Scientist: How does a binder grip helices that mix acidic side chains with nonpolar patches, beside a positively charged loop? That is the problem on this CRM domain-containing protein from Bacillota.

The target sequence is: MLNNQDKKYLRGLAQNLSPLVQIGKSGLSMNVYDTLDTALEAHELVKVNLLKTAPLETREAAIECAANTHAEVVHIVGRTFILYRRSKENKLGLKK

The starting nanobody is: QVQLQESGGGLVQPGGSLRLSCAASGGTLSDRPTSWVRQAPGEGREWVSSITAILGTTFYADSVKGRFTIARDNVKNTLYLLMDSLKSDDTAVYYCAKGARRFSLDRADHWGQGTQVTVSS

Backbone model:
């Protein structure tokens, strides 16, 4: 579980990230979750964007995605949210 | 500690039906995805079906779609798998797993002990 210091550090890293995952009119499909798993393992820190056609609110999507991928919500801004999950390689080097 | 206990397996003829149950204690099921996973003798684990945390969206492997139904009862803290039109290929030990989805079985928080389903003529 991330402490507040880790969240602040990760928010700084995330400022210049491009969204790797987009949520559209189909919402939280199995493909979205599979893509999130792949992206989180590869990058640990993943920015997700909700298109205007998405059928749910940004905060709802962030909470649901985090719960279903064992990730933590780092930040929510506008129609984007940022997830963190430690990979097997621990690429960002955060303590558990 | 969350503990998971499957039940409802047995011997059934092809075309028959079974309902599997997975009762959870020591924690809730709905805060993580929960899945049914099966393993036939000499085979690897095969993901069968999942229900998502919170919203409860359901997903099925192509091999069981239209025949199996996953459900979660949050009041009873129990996961179900309704299996209809059973085939010999469905013979396996069926496990419930908390925290696992199709491509993330290695991230499961908890596994049950399994219940045997045998479909034979």
């Amino acid at each position: 579980m991330l402490n507040n210091q880790d969240k602040k550090y990760l928010r700084g890293l995330a400022q210049n990230l491009s969204p790797l995952v987009q949520i559209g009119k189909s919402g939280l499909s199995m493909n979205v979750y599979d893509t999130l798993d792949t992206a989180l393992e590869a990058h640990e820190l993943v920015k997700v964007n909700l298109l205007k056609t998405a059928p749910l609110e940004t905060r709802e999507a962030a909470i649901e995605c985090a719960a279903n991928t064992h990730a933590e919500v780092v930040h929510i801004v506008g129609r984007t949210f940022i997830l963190y999950r430690r990979s097997k390689e621990n690429k960002l080097g955060l303590k558990k | 500690q969350v503990q998971l206990q499957e039940s409802g397996g047995g011997l059934v003829q092809p075309g028959g039906s079974l309902r599997l149950s997975c009762a959870a204690s020591g924690g809730t099921l709905s805060d993580r995805p929960t899945s049914w996973v099966r393993q036939a003798p000499g085979e690897g684990r095969e993901w069968v079906s999942s229900i998502t945390a919170i919203l409860g969206t359901t997903f099925y492997a192509d091999s069981v779609k239209g025949r199996f139904t996953i459900a979660r009862d949050n009041v009873k803290n129990t996961l179900y798998l309704l299996m209809d039109s059973l085939k010999s290929d469905d013979t396996a030990v069926y496990y419930c797993a908390k925290g696992a989805r199709r491509f993330s079985l290695d991230r499961a928080d908890h596994w049950g002990q399994g219940t045997q389903v045998t479909v034979s003529s």

Colleague: Every structure and outcome here is a computational prediction about the interface, not a measurement. Numbering runs sequentially along each chain, without an antibody scheme. Each candidate mutates the baseline, the best binder so far.

Scientist: In the binder's CDR2 loop, Thr52 hydrogen-bonds to target Glu64 and rests against Asn68. Would dropping Thr52Arg from the panel mean missing a better binder?

Colleague: No, drop it; predicted binding declines sharply. No reliable pose emerges. Arginine may be too long here, despite the nearby acid.

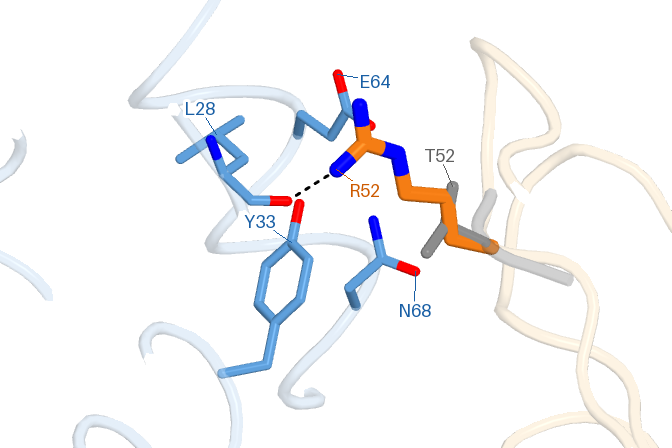
Thr52Arg, with the old side chain gray, the new one orange, and target residues including Glu64 and Asn68 blue. Dashes in these pictures mark polar contacts in a single prediction; the description keeps to bonds found in a majority of the models.

Scientist: Ala53's backbone hydrogen-bonds to target Asn68, and Phe103 in CDR3 touches target Asp34. With Ala53Val and Phe103Arg, would binding get stronger?

Colleague: Yes, it is predicted to, and both enter the baseline. Val53 keeps the bond and nestles against target Ala67 and Asn68, while Arg103 still touches Asp34. Binder Ile54 gains contact with target Ile63 and Glu64, though binder Asp109 loses its bond to His70. Snugger CDR2 packing may help, but neither mutation is isolated.

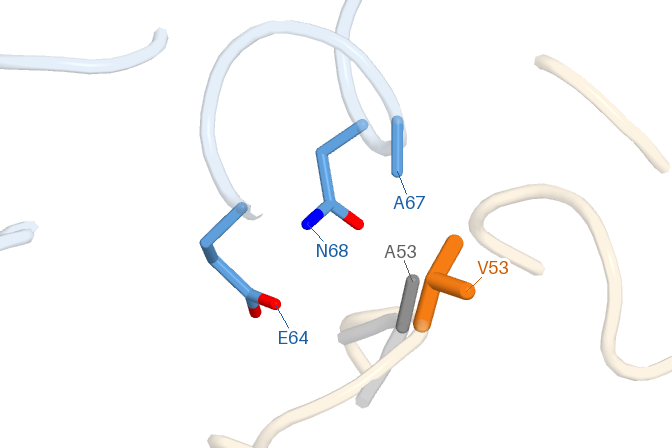
Ala53Val beside target Glu64, Ala67 and Asn68.

Scientist: With Val53 against target Ala67 and Asn68, would Val53Tyr be an affinity-maturing change?

Colleague: No, it greatly erodes predicted affinity. Tyrosine keeps the backbone bond and Ala67 contact but stops packing against Asn68, suggesting the ring fits poorly.

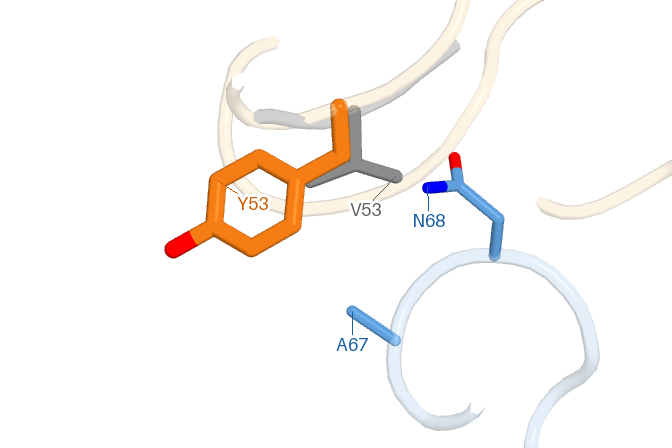
Val53Tyr beside target Ala67 and Asn68.

Scientist: Pro33 in CDR1 touches target Asn68. Arg107 salt-bridges target Glu41, lies against the like-charged Arg85 and bonds to Arg86's backbone. Do Pro33Gly and Arg107Tyr make the binder stickier?

Colleague: No, less sticky in the model. Gly33 only grazes the target. Tyr107 hydrogen-bonds to Glu41 and touches Arg85, without the salt bridge or backbone bond. Either mutation could be responsible.

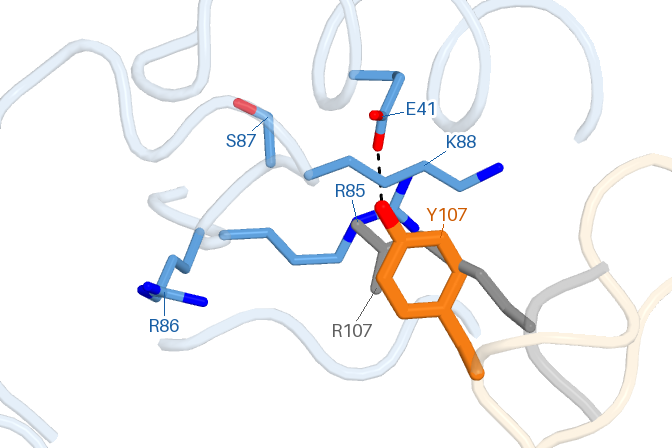
Arg107Tyr beside target Glu41, Arg85 and Arg86.

Scientist: Val53 bonds through its backbone to target Asn68, and Arg103 touches target Asp34. Val53Pro with Arg103Ser would impair recognition. True?

Colleague: True, predicted recognition is impaired. Ser103 hydrogen-bonds to Asp34, but Pro53 loses the backbone bond and hardly meets the target. Proline's missing amide hydrogen may matter, though contacts also shift elsewhere.

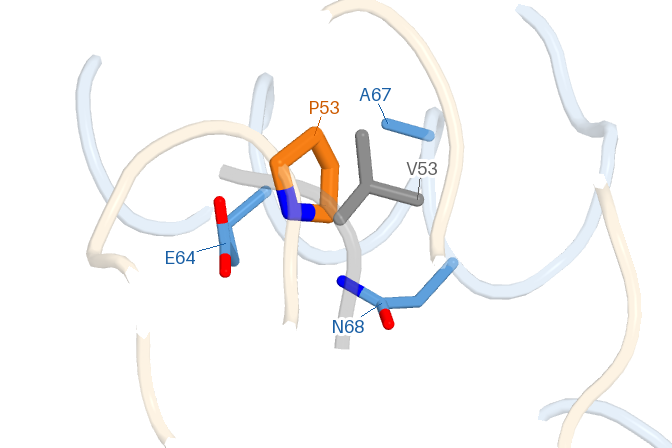
Val53Pro beside target Glu64, Ala67 and Asn68.

Scientist: Arg101 salt-bridges target Asp37, touches Tyr33 and Thr69, and bonds to Asn68's backbone. Rate Arg101Lys together with Val53Leu, at the contact with target Ala67 and Asn68.

Colleague: Very harmful, the prediction says, with no dependable pose. Leucine may crowd the helix, and lysine may not reproduce arginine's broad hydrogen-bonding group.

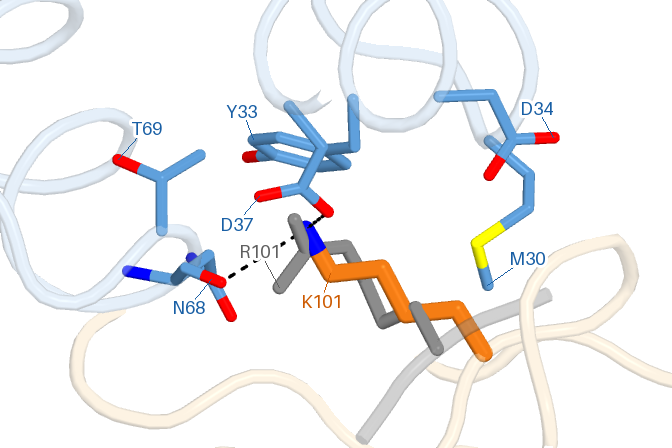
Arg101Lys beside target Tyr33, Asp37, Asn68 and Thr69.

Scientist: Val53Thr and Arg103Asn alter the residues lying against target Ala67 and Asp34, respectively. Would I miss a better binder by skipping them?

Colleague: No, computed binding declines. Thr53 hydrogen-bonds to target Glu64 and Asn68, and Asn103 to Asp34, while binder Arg107 loses its bond to Arg86. The new bonds may not repay the cost of stripping water from polar groups.

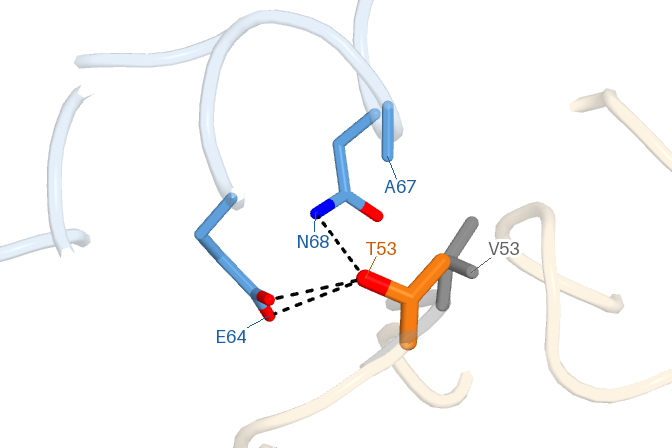
Val53Thr beside target Glu64, Ala67 and Asn68.

Scientist: If those same contacts, with target Ala67 and Asp34, carried Val53Phe and Arg103Lys, would binding strengthen?

Colleague: No, it is expected to weaken greatly, and the binder's placement is uncertain. An oversized ring would echo Val53Tyr, although lysine may contribute.

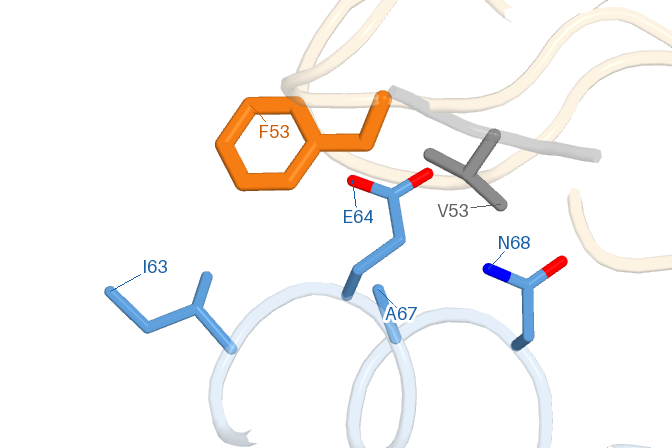
Val53Phe beside target Ile63, Glu64, Ala67 and Asn68.

Scientist: Arg102 touches target Met30 and salt-bridges Asp34, while Ser104 rests on target Asp37. Would Arg102His with Ser104Arg mature affinity?

Colleague: No, predicted affinity falls steeply. His102 keeps Met30 but loses the salt bridge. Arg104 pairs with Asp37 yet approaches the target's positive Arg85, and CDR2 loses contacts with target Asn68. These costs plausibly outweigh the new pairing.

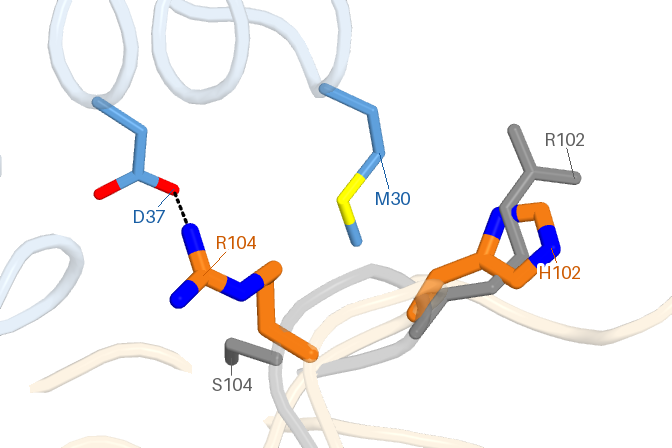
Arg102His and Ser104Arg near target Met30 and Asp37, with the old binder overlaid on the new pose.

Scientist: Asp31 just brushes target Ala67, and Arg103 meets target Asp34. Do Asp31Arg and Arg103Tyr make a stickier candidate?

Colleague: No, far less sticky, as modelled. Arg31 finds no consistent partner, Tyr103 still meets Asp34, and binder Ile54 loses target Ile63. These contacts don't explain so large a drop.

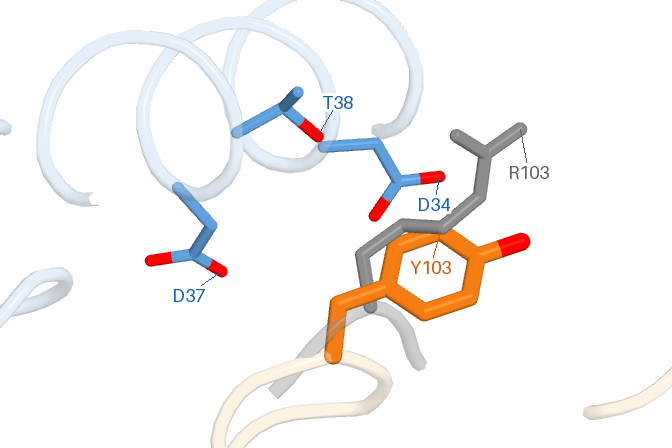
Arg103Tyr beside target Asp34, Asp37 and Thr38.

Scientist: Val53 sits against target Ala67 and Asn68, and Leu55 holds target Glu64 by packing and a backbone bond. Is it true that Val53Gln with Leu55Lys would impair recognition?

Colleague: True, and severely, by prediction. No trustworthy pose forms. Long polar side chains may disrupt CDR2's close fit, but their effects can't be separated.

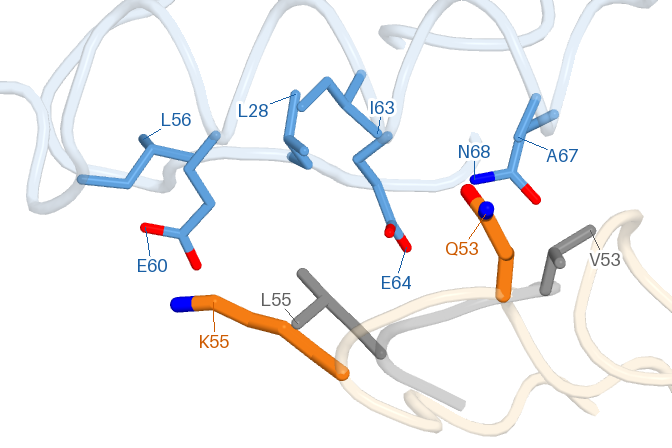
Val53Gln and Leu55Lys beside target Glu60, Glu64, Ala67 and Asn68.

Scientist: Ile54 touches target Ile63 and Glu64, with a backbone bond to the latter. How would you rate Ile54Pro?

Colleague: Neutral, most likely, for predicted binding, so the baseline stays. Pro54 makes no lasting contact, and binder Thr52 and Val53 lose interactions too. The contacts don't explain this tolerance.

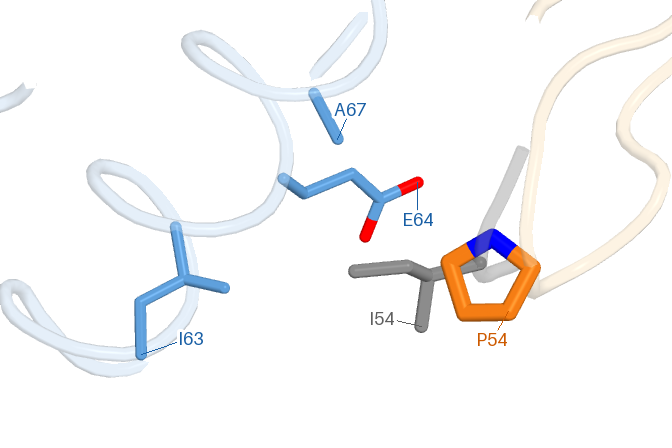
Ile54Pro beside target Ile63, Glu64 and Ala67.

Scientist: Asp106 grazes target Lys88, and Arg107 engages target Glu41, Arg85 and Arg86. Would omitting Asp106Glu with Arg107Tyr cost me a better binder?

Colleague: No, predicted binding declines. Glu106 still only grazes Lys88, and Tyr107 makes just a hydrogen bond to Glu41. Both Tyr107 candidates suffer, which suggests the salt bridge matters without isolating it.

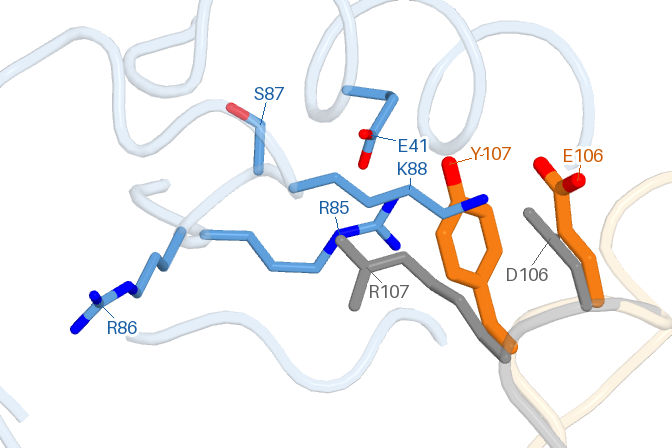
Asp106Glu and Arg107Tyr beside target Glu41, Arg85 and Lys88.

Scientist: Back to Ile54, against target Ile63 and Glu64. Would binding get stronger with Ile54Tyr?

Colleague: Yes, modelled binding strengthens, and Tyr54 joins the baseline. It keeps those contacts and reaches target Ala67, although binder Arg101 loses its bond to Asn68's backbone. The ring probably helps by covering more of the helix.

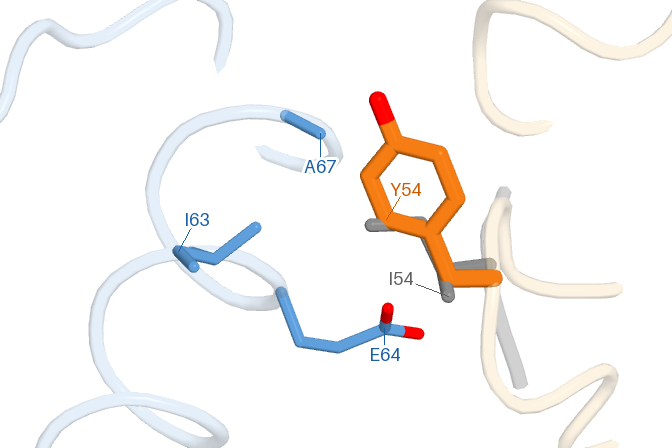
Ile54Tyr beside target Ile63, Glu64 and Ala67.

Scientist: Thr57 has no stable partner, whereas Arg107 holds target Glu41, Arg85 and Arg86. Do Thr57Leu and Arg107His make the binder stickier?

Colleague: No, it is predicted to be much less sticky. Leu57 scarcely reaches target Leu28, and His107 has no sustained contact. Shorter and mostly uncharged, histidine probably cannot replace arginine's salt bridge.

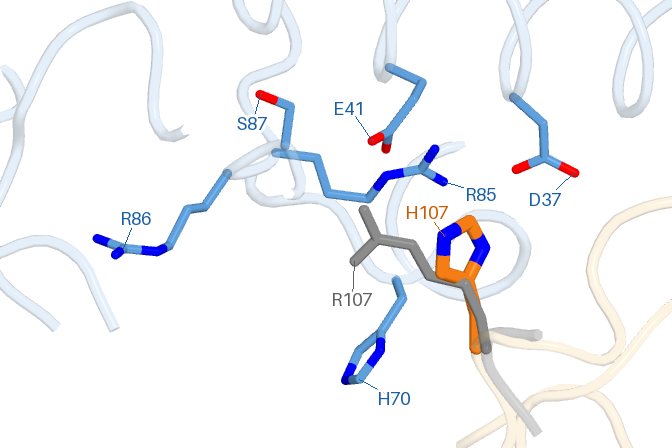
Arg107His beside target Glu41, Arg85 and Arg86.

Scientist: Tyr54 covers target Ile63, Glu64 and Ala67, while Thr57 remains unengaged. Tyr54Ile with Thr57Tyr would impair recognition. True?

Colleague: True, computed recognition suffers greatly. Tyr57 meets target Leu28, but Ile54 gives up Ala67. Undoing the earlier gain likely explains part of the loss, and Tyr57 evidently doesn't compensate.

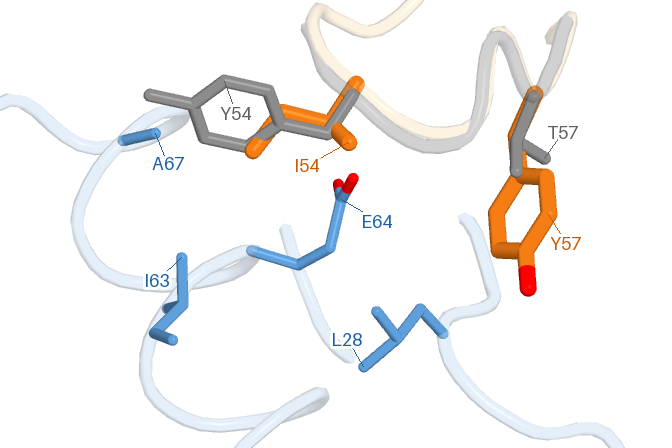
Tyr54Ile and Thr57Tyr beside target Leu28, Ile63, Glu64 and Ala67.

Scientist: In this baseline, Arg103 touches and salt-bridges target Asp34, and Asp109 only skims target His70. Would Arg103Ser with Asp109Glu mature affinity?

Colleague: Yes, predicted affinity improves, and both carry forward. Ser103 fits against and hydrogen-bonds to target Asp34 and Asp37, and Glu109 does likewise with His70. Binder Arg32, Arg101 and Arg102 also regain contacts. Serine's compactness and glutamate's extra reach may both help, though neither appears alone.

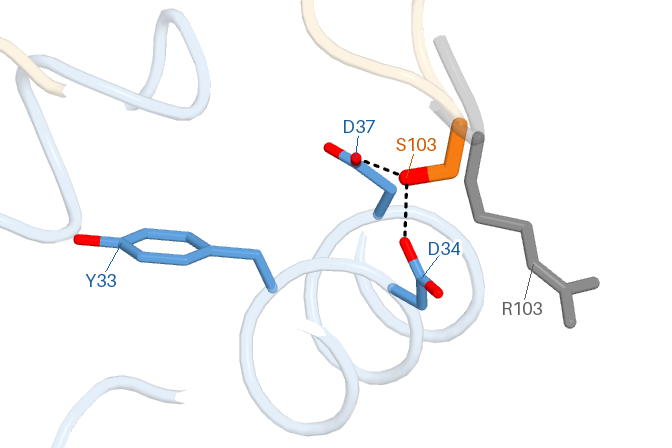
Arg103Ser beside target Tyr33, Asp34 and Asp37.

Scientist: Which design comes out best overall?

Colleague: The one carrying Ala53Val, Ile54Tyr, Phe103Ser and Asp109Glu. It is predicted to bind far better than the start, with a confidently modelled interface.

Its sequence is: QVQLQESGGGLVQPGGSLRLSCAASGGTLSDRPTSWVRQAPGEGREWVSSITVYLGTTFYADSVKGRFTIARDNVKNTLYLLMDSLKSDDTAVYYCAKGARRSSLDRAEHWGQGTQVTVSS

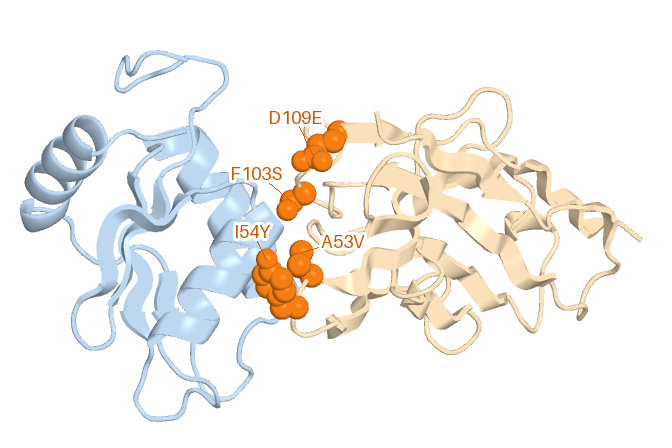
The final complex, with the target pale blue, the binder pale orange, and side chains that differ from the start as orange spheres.

Scientist: So what does this target want from a binder?

Colleague: The predictions favor close CDR2 packing along the target helix from Ile63 to Asn68, secured by backbone hydrogen bonds. That means a small hydrogen-bonding Thr52, compact nonpolar Val53, aromatic Tyr54 and a retained Leu55. Framework Trp47 and Phe59 cover target Met30, though neither is varied.

In CDR3, they favor keeping Arg101, Arg102 and Arg107 opposite target Asp37, Asp34 and Glu41, respectively, with a small polar Ser103 and a Glu109 long enough to reach target His70. That evidence comes from paired mutations, so individual roles are less certain.

They argue against arginine at binder position 52, rings or long side chains at 53, and giving up those arginine salt bridges. Adding positive charge or hydrogen bonds is not enough near these acids; the side chain apparently has to fit as well.